# Minibinder substitutions against a Burkholderiales UspA domain-containing protein

The target is a UspA domain-containing protein from Burkholderiales.

Target sequence: MYKVLIAIDGSEHANRAIEAVARLPREPGDLEVVLVNVSNPVYYGDIPAPALQQVDEARRLQQERVLEDAAQLLRANGLTLGARHGTSGPVAAEIVELARETGAHLIAMGTRGMGAVGSLFLGSVALNVVHQSPVPVLLVK

Starting minibinder: QSILAELLADDDDDDDFIIVVKRQGDKRKVYFFRNGVIYKGDYDNSKPKLIKKAENFKVLLSYINQ

Backbone model:
Amino acid sequence: MYKVLIAIDGSEHANRAIEAVARLPREPGDLEVVLVNVSNPVYYGDIPAPALQQVDEARRLQQERVLEDAAQLLRANGLTLGARHGTSGPVAAEIVELARETGAHLIAMGTRGMGAVGSLFLGSVALNVVHQSPVPVLLVK
Amino acid sequence: QSILAELLADDDDDDDFIIVVKRQGDKRKVYFFRNGVIYKGDYDNSKPKLIKKAENFKVLLSYINQ
């Protein structure tokens, strides 16, 4: 079983990464996907606990929506979903650690994410993953 | 500077633009598949070389899994 970890964030680049993996020339069922979304929340100053709980719950709900939308696209493209993970923390490091923990043979991701700005052609997450990954990294434009 | 930066700066909107970065020893190799053609270069070099034409992504998997 060839295992591909796909890092997604709800962007079109992430969707294209799923579609690119689906075009890998393999027999149905030879490839298993691990989906990951990593959030990196930024909090300002001293936030009262009830407000912080509401912000964190909204973040988790959005993460689950992003993961579910990606899982639906993955299934529509005939891919086998083995696991999906919603985590938080430093994004590139979390992606690389999860690839190691799950035994992924390949990390797939978009070249840019939702936060891409201006003339930045390669997102900081993708660049950091390329530099840190122990396995090949497939980037989709 | 890097081949990755050169590839991403290209404003060509062709479909099937896929880039693979793989560590090989102390170096990183960049393979890219574009419009049925596989190219190879060094991560720190801006001049990739054509390797071969390929009808599908399967040939690229051999480079991924080495």
């Amino acid at each position: 079983m060839y295992k591909v970890l796909i890092a997604i964030d709800g962007s079109e680049h992430a969707n294209r990464a799923i579609e690119a993996v689906a075009r890998l020339p393999r027999e149905p069922g030879d490839l298993e996907v691990v989906l990951v979304n990593v959030s990196n929340p930024v909090y300002y100053g001293d936030i009262p606990a009830p407000a912080l709980q509401q912000v964190d719950e909204a973040r988790r709900l959005q993460q689950e929506r992003v993961l579910e939308d990606a899982a639906q696209l993955l299934r529509a493209n005939g891919l086998t979903l083995g696991a999906r993970h919603g985590t938080s923390g430093p994004v590139a490091a979390e992606i690389v650690e999860l690839a190691r923990e799950t035994g992924a043979h390949l990390i797939a991701m978009g070249t840019r994410g939702m936060g891409a700005v201006g003339s930045l052609f390669l997102g900081s997450v993708a660049l950091n993953v390329v530099h840190q990954s122990p396995v090949p990294v497939l980037l989709v434009k | 500077q890097s081949i990755l930066a050169e590839l991403l700066a290209d404003d060509d909107d062709d479909d099937d633009f896929i880039i693979v970065v793989k560590r090989q020893g102390d170096k990183r190799k960049v393979y890219f598949f574009r419009n049925g053609v596989i190219y190879k270069g060094d991560y720190d070099n801006s001049k990739p070389k054509l390797i071969k034409k390929a009808e599908n992504f399967k040939v690229l998997l051999s480079y991924i899994n080495q």

Every structure here, and every gain, loss or tie in binding, is computed rather than measured.

## 1. V37N

V37N: no predicted change in binding relative to the starting design. Binder position 37, on the third strand, has no lasting contact with the target as either valine or asparagine, which probably explains why the added polarity matters little. The starting design remains the reference, the best design so far.

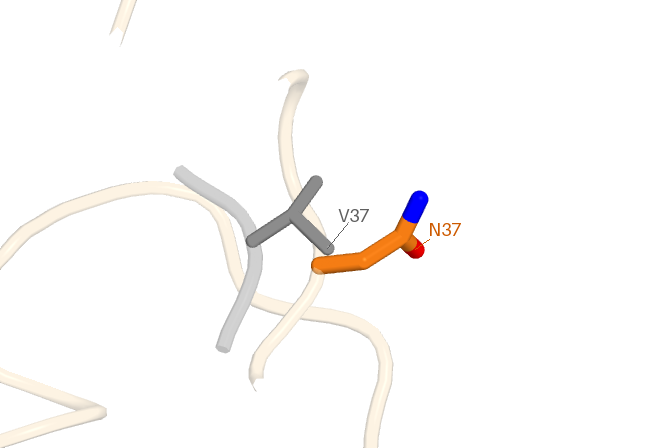
V37N, with the old side chain in gray and the new in orange; target residues, blue in the close-ups, are too distant to appear here. Here and below, any dashes link polar atoms that lie close in one sampled model; the text follows the consensus of the predictions, so the two can differ.

## 2. K58R

The substitution is K58R, and the binder's predicted hold on the target is tighter. Lys58, on the binder's second helix, rests against target Pro25. Arg58 instead hydrogen-bonds to the backbone of target Arg23 and Leu24 and lies against Leu24 and Arg26. A guanidinium group is well suited to donating to backbone carbonyls, which may outweigh the nearby positive charge of Arg26. K58R is carried forward.

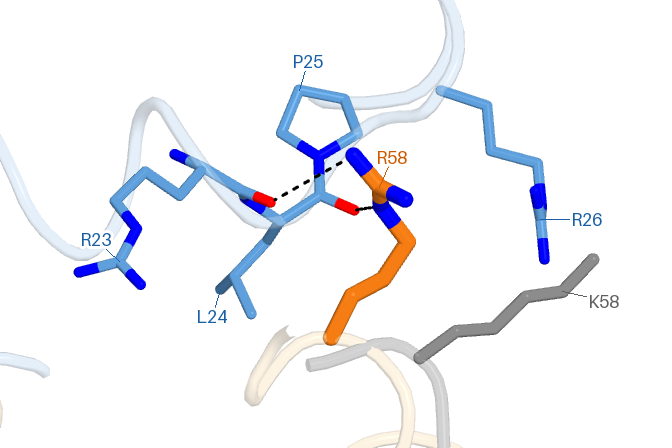
K58R beside target Arg23, Leu24, Pro25 and Arg26.

## 3. R23W

The modeled complex suggests that R23W in the binder loosens binding relative to the reference. The binder's Arg23, on the first strand, only grazes target Pro134, and the tryptophan does little more at His131 and Ser133. Elsewhere, binder Ile18 parts from target Val140, and binder Arg58 loses its hydrogen bond to target Arg23. The bulky ring may disturb the fit without finding a pocket of its own. The candidate is dropped.

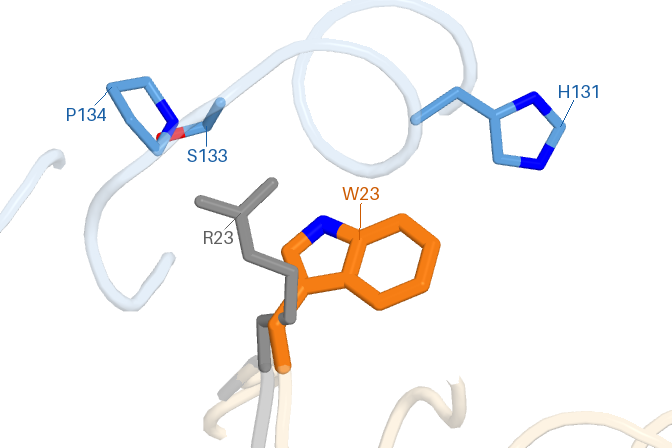
R23W near target His131, Ser133 and Pro134.

## 4. I18Y

The I18Y candidate is predicted to engage the target more strongly than the reference does. Ile18, on the binder's first strand, makes nonpolar contact with target Leu138 and Val140. Tyr18 keeps Val140, reaches Ala20 and Arg23 on a target helix, and hydrogen-bonds to that arginine. Tyrosine likely suits this mixed surface because its ring covers nonpolar atoms while its hydroxyl offers a polar partner. I18Y joins the reference.

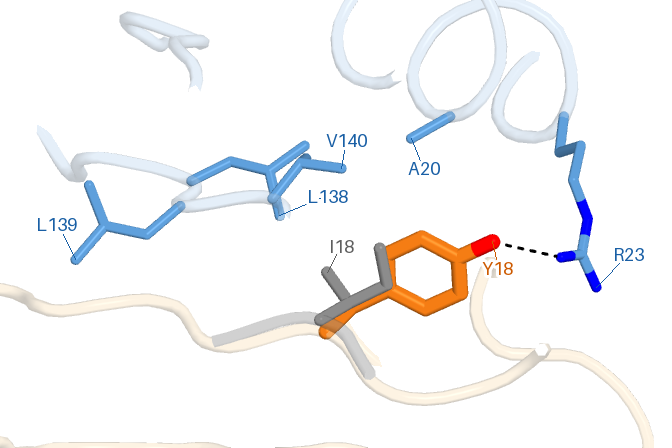
I18Y among target Ala20, Arg23, Leu138, Leu139 and Val140.

## 5. A9S/Y43L

If A9S/Y43L is introduced, binding is expected to weaken sharply. Binder position 9 touches target Phe121 as either alanine or serine. In a binder loop, Tyr43 leans on target Val130 and hydrogen-bonds to His131, whereas the shorter Leu43 has no hydroxyl and only brushes them. Losing the tyrosine is the likelier cause, though neither substitution is tested alone. Neither is kept.

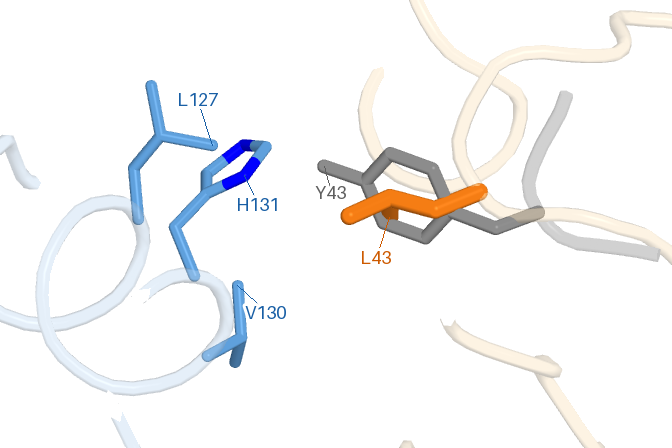
Y43L next to target Leu127, Val130 and His131.

## 6. D11S/K22M

In the computational screen, D11S/K22M is predicted to strengthen binding. Binder loop residue Asp11 has no stable target partner, while Ser11 hydrogen-bonds to target Lys141 through its backbone and side chain. Binder Asp10 and Phe17 give up their contacts with that lysine.

On the binder's first strand, Met22 sits against target Pro136 as Lys22 did, and an uncharged side chain may suit the proline ring better. Either substitution could account for the gain, and both are carried forward.

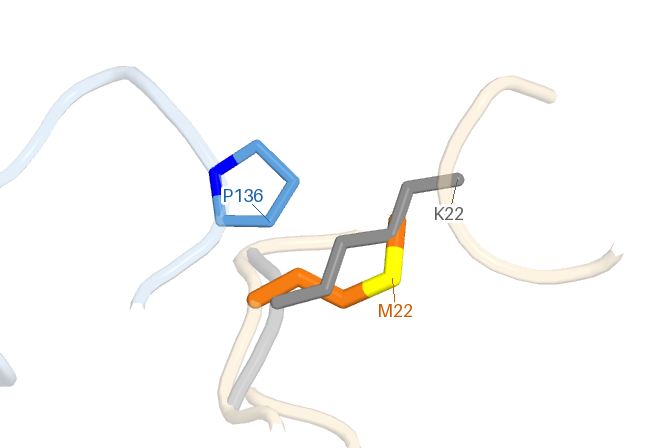
K22M with target Pro136.

## 7. L8Q/R58K

L8Q/R58K: a much worse binder, by prediction. Leu8, on the binder's first helix, nestles among target Thr111, Phe121, Leu122 and Lys141. Polar Gln8 merely skims Ser119, Leu120 and Phe121, and neighboring binder residues lose contacts too. Binder Lys58 returns to target Pro25, giving up arginine's hydrogen bonds to the target backbone. Since that reverses an earlier gain, the drop cannot be assigned to Gln8 alone. The reference stands.

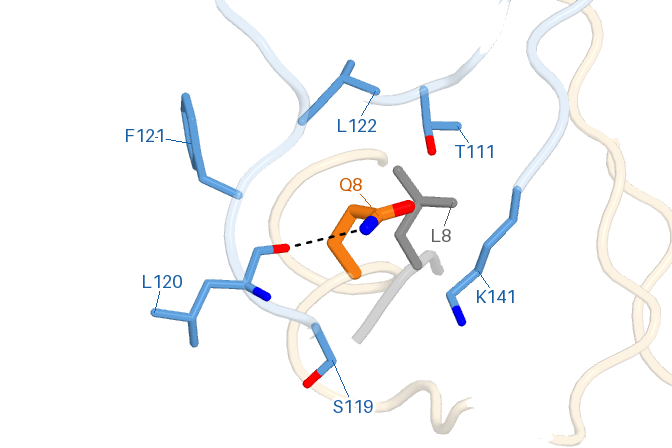
L8Q with target Thr111, Ser119, Leu120, Phe121, Leu122 and Lys141.

## 8. L61F

With L61F, the binder's computed hold on the target is looser. Leu61, on the binder's second helix, contacts target Tyr2 and Leu24. Phe61 keeps only Leu24, and nearby binder Phe57 separates from target Leu138. The rigid ring seems to fit this space less well than branched leucine, although both are hydrophobic. Leu61 stays.

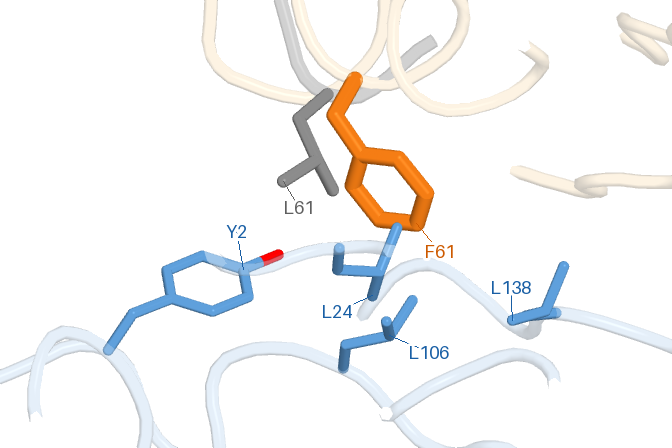
L61F amid target Tyr2, Leu24, Leu106 and Leu138.

## 9. A9W/L61A

Modeling suggests that A9W/L61A greatly loosens binding compared with the reference. For all its bulk, binder Trp9 meets only target Phe121, as alanine did. Binder Ala61 touches target Pro25 in place of leucine's partners, Tyr2 and Leu24. Target Arg23 also loses its salt bridge with binder Asp16 and its packing with Tyr18. An underfilled site at position 61 is a plausible cause, but the tryptophan may contribute. Both substitutions are discarded.

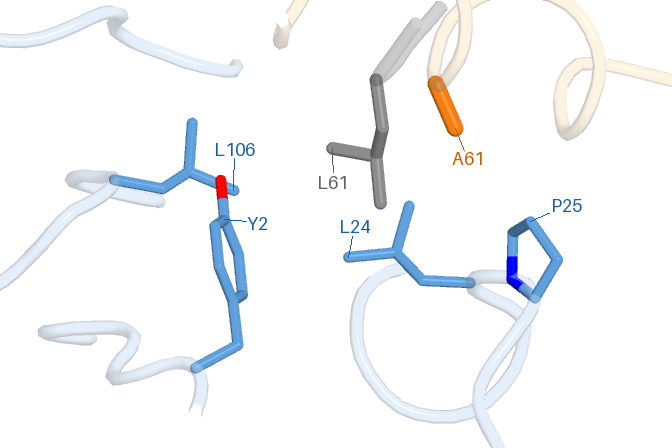
L61A with target Tyr2, Leu24, Pro25 and Leu106.

## 10. S11T

The S11T candidate is predicted to engage the target about as strongly as the reference. Binder Thr11 reproduces serine's backbone and side-chain hydrogen bonds to target Lys141. The hydroxyl is preserved, and the extra methyl group appears neither to help nor to obstruct. The reference keeps Ser11.

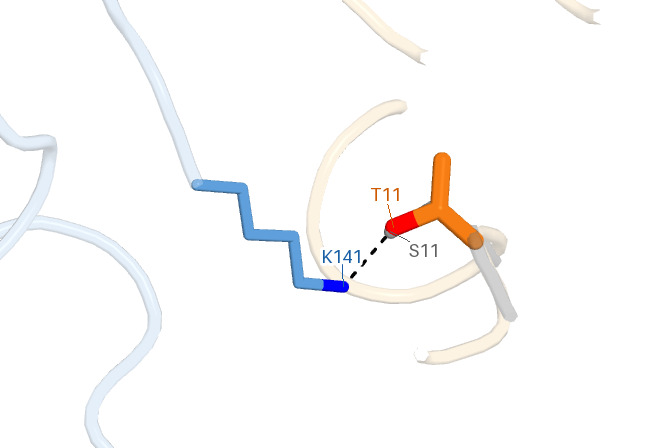
S11T beside target Lys141.

## 11. V20I

If V20I is introduced, predicted binding stays about the same. On the binder's first strand, valine and isoleucine each rest against target Leu138. Both are nonpolar, beta-branched residues that suit a strand, and the added carbon finds no new partner. Val20 is retained.

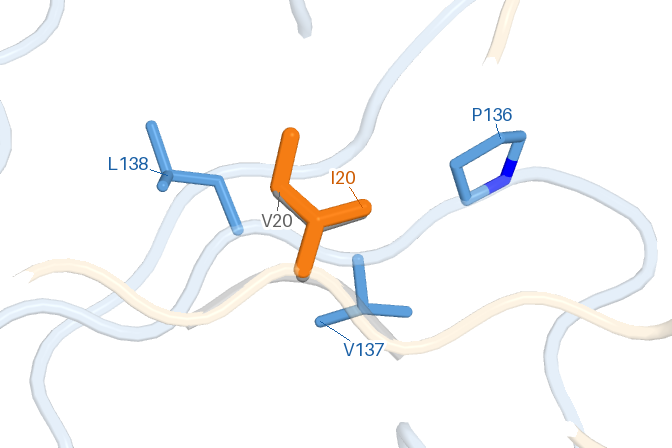
V20I alongside target Pro136, Val137 and Leu138.

## 12. D16A

The screen predicts that D16A weakens binding substantially. Binder loop residue Asp16 forms a salt bridge with target Arg23, while Ala16 makes no persistent target contact. Binder Tyr18 also stops packing against that arginine, and the Ser11 backbone lets go of target Lys141, which Phe17 now engages. The cost may come from losing a negative charge near Arg23, from rearranging the loop, or from both. Asp16 stays.

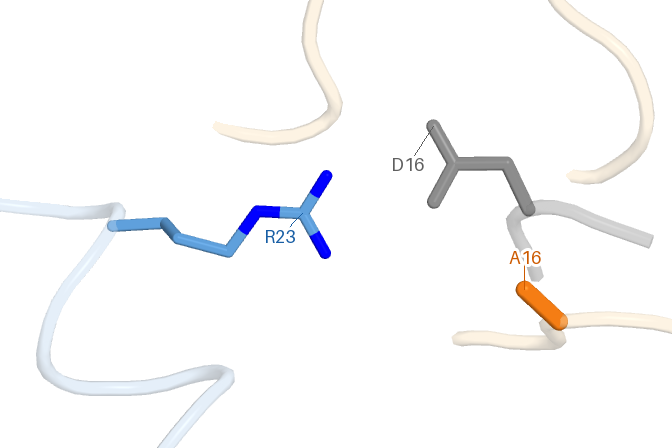
D16A with target Arg23.

## 13. F17L

F17L: a better binder, according to the prediction. Phe17, on the binder's first strand, has no steady partner on the target in the reference, and Leu17 only just reaches target Lys141. Meanwhile, binder Leu8 loses its backbone hydrogen bond to Lys141, and target Arg23 loses the Asp16 salt bridge and its packing with Tyr18.

The contacts do not explain this gain. They do suggest that the salt bridge alone does not account for the cost of D16A. F17L is carried forward.

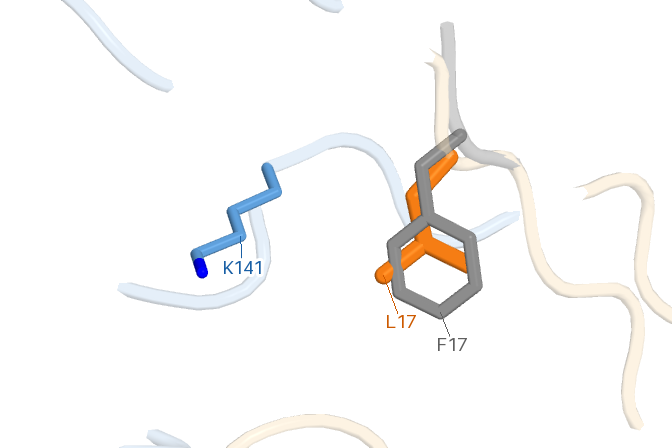
F17L near target Lys141.

## 14. L61F

The substitution is again L61F, now alongside Leu17, and the predicted hold is looser. This time binder Phe61 keeps target Tyr2 and Leu24 and adds Pro25. However, binder Arg58, about a helical turn away, loses its hydrogen bond and packing with target Leu24. In both backgrounds phenylalanine costs a neighbor on the helix some contact, which suggests crowding. The reference is unchanged.

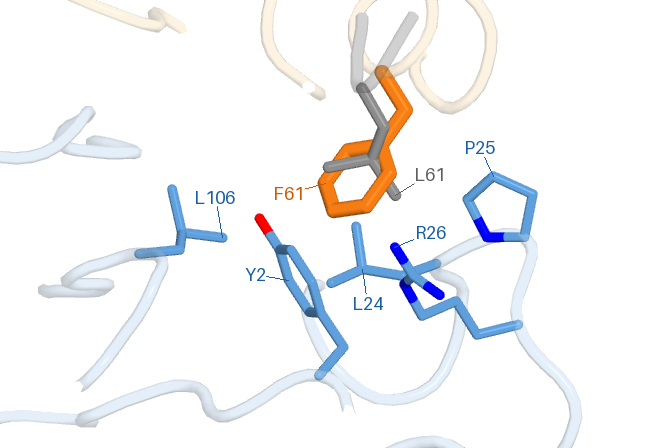
L61F among target Tyr2, Leu24, Pro25, Arg26 and Leu106.

## 15. L8A/R28Q

The modeled complex indicates that L8A/R28Q loosens binding versus the reference. Binder Ala8 still touches target Phe121 but lacks leucine's reach to Thr111 and Leu122. On the binder's second strand, Arg28 lies against target His131 and hydrogen-bonds to its backbone, whereas Gln28 bonds to the Val130 backbone without that packing. Both shorter side chains appear to cover less of the target, and their effects cannot be separated. The candidate is set aside.

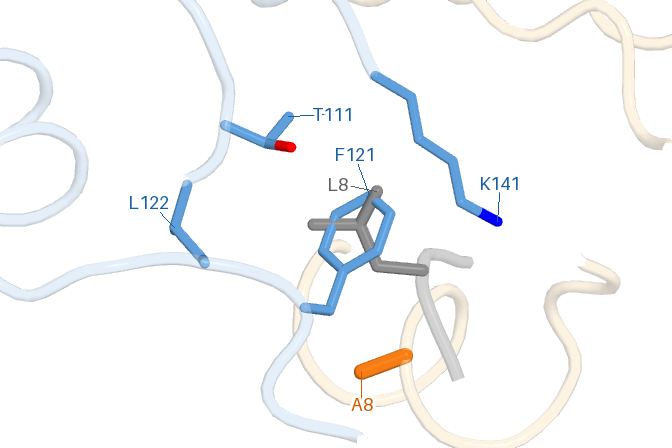
L8A with target Thr111, Phe121, Leu122 and Lys141.

## 16. S62E

The S62E candidate is computed to engage the target about as strongly as the reference does. Although it follows Leu61 on the binder's second helix, position 62 makes no sustained target contact as serine or glutamate. The new charge apparently has nothing to pair with, and Ser62 remains.

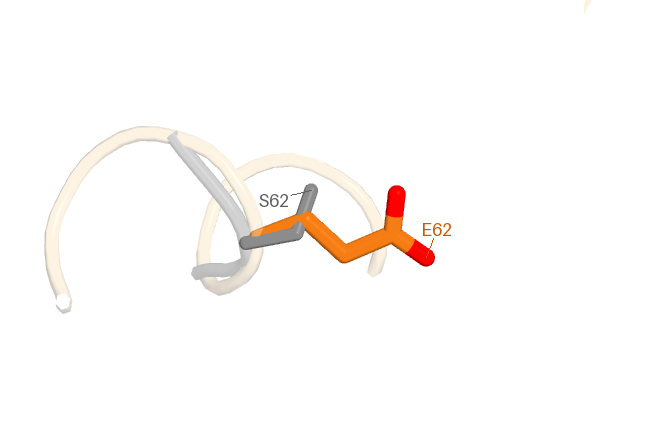
S62E, with no target residue near enough to be drawn.

## The resulting design

The best design overall carries D11S/F17L/I18Y/K22M/K58R and is predicted to bind far better than the starting design, with a confidently modeled interface.

Final sequence: QSILAELLADSDDDDDLYIVVMRQGDKRKVYFFRNGVIYKGDYDNSKPKLIKKAENFRVLLSYINQ

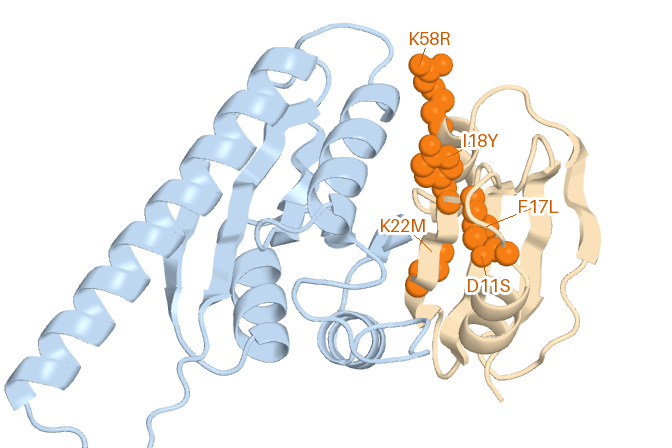
The final complex, with the target in pale blue, the binder in pale orange and the side chains that differ from the start as orange spheres.

## What this target wants from a binder

The predictions favor a binder strand paired with the target's last strand, with backbone hydrogen bonds from binder Ile19 and Val21 to target Leu139 and Val137. Along it, they favor tyrosine at binder position 18, spanning target Ala20, Arg23 and Val140, and accept valine or isoleucine at 20. Binder Met22 against target Pro136 is favored jointly with Ser11, where either serine or threonine can bond to target Lys141.

Around the strand, the preferred designs have leucine at binder position 8, facing target Phe121 and Leu122, and at 61, facing Tyr2 and Leu24. Arginine is favored over lysine at 58, where it bonds to the target backbone, and aspartate over alanine at 16, near target Arg23. Binder Tyr43 and Arg28 supply hydrogen bonds and packing at target His131, although the evidence for them, as for Leu8, comes only from paired substitutions.

The predictions argue against phenylalanine at binder position 61, tryptophan at 23 and alanine at 16, and prefer leucine to phenylalanine at 17 for reasons that remain unclear. More tentatively, they discourage shrinking Leu8, Arg28 or Leu61, making position 8 polar, or replacing Tyr43 with leucine. The substitutions tried away from the interface, at 37 and 62, bring no predicted benefit.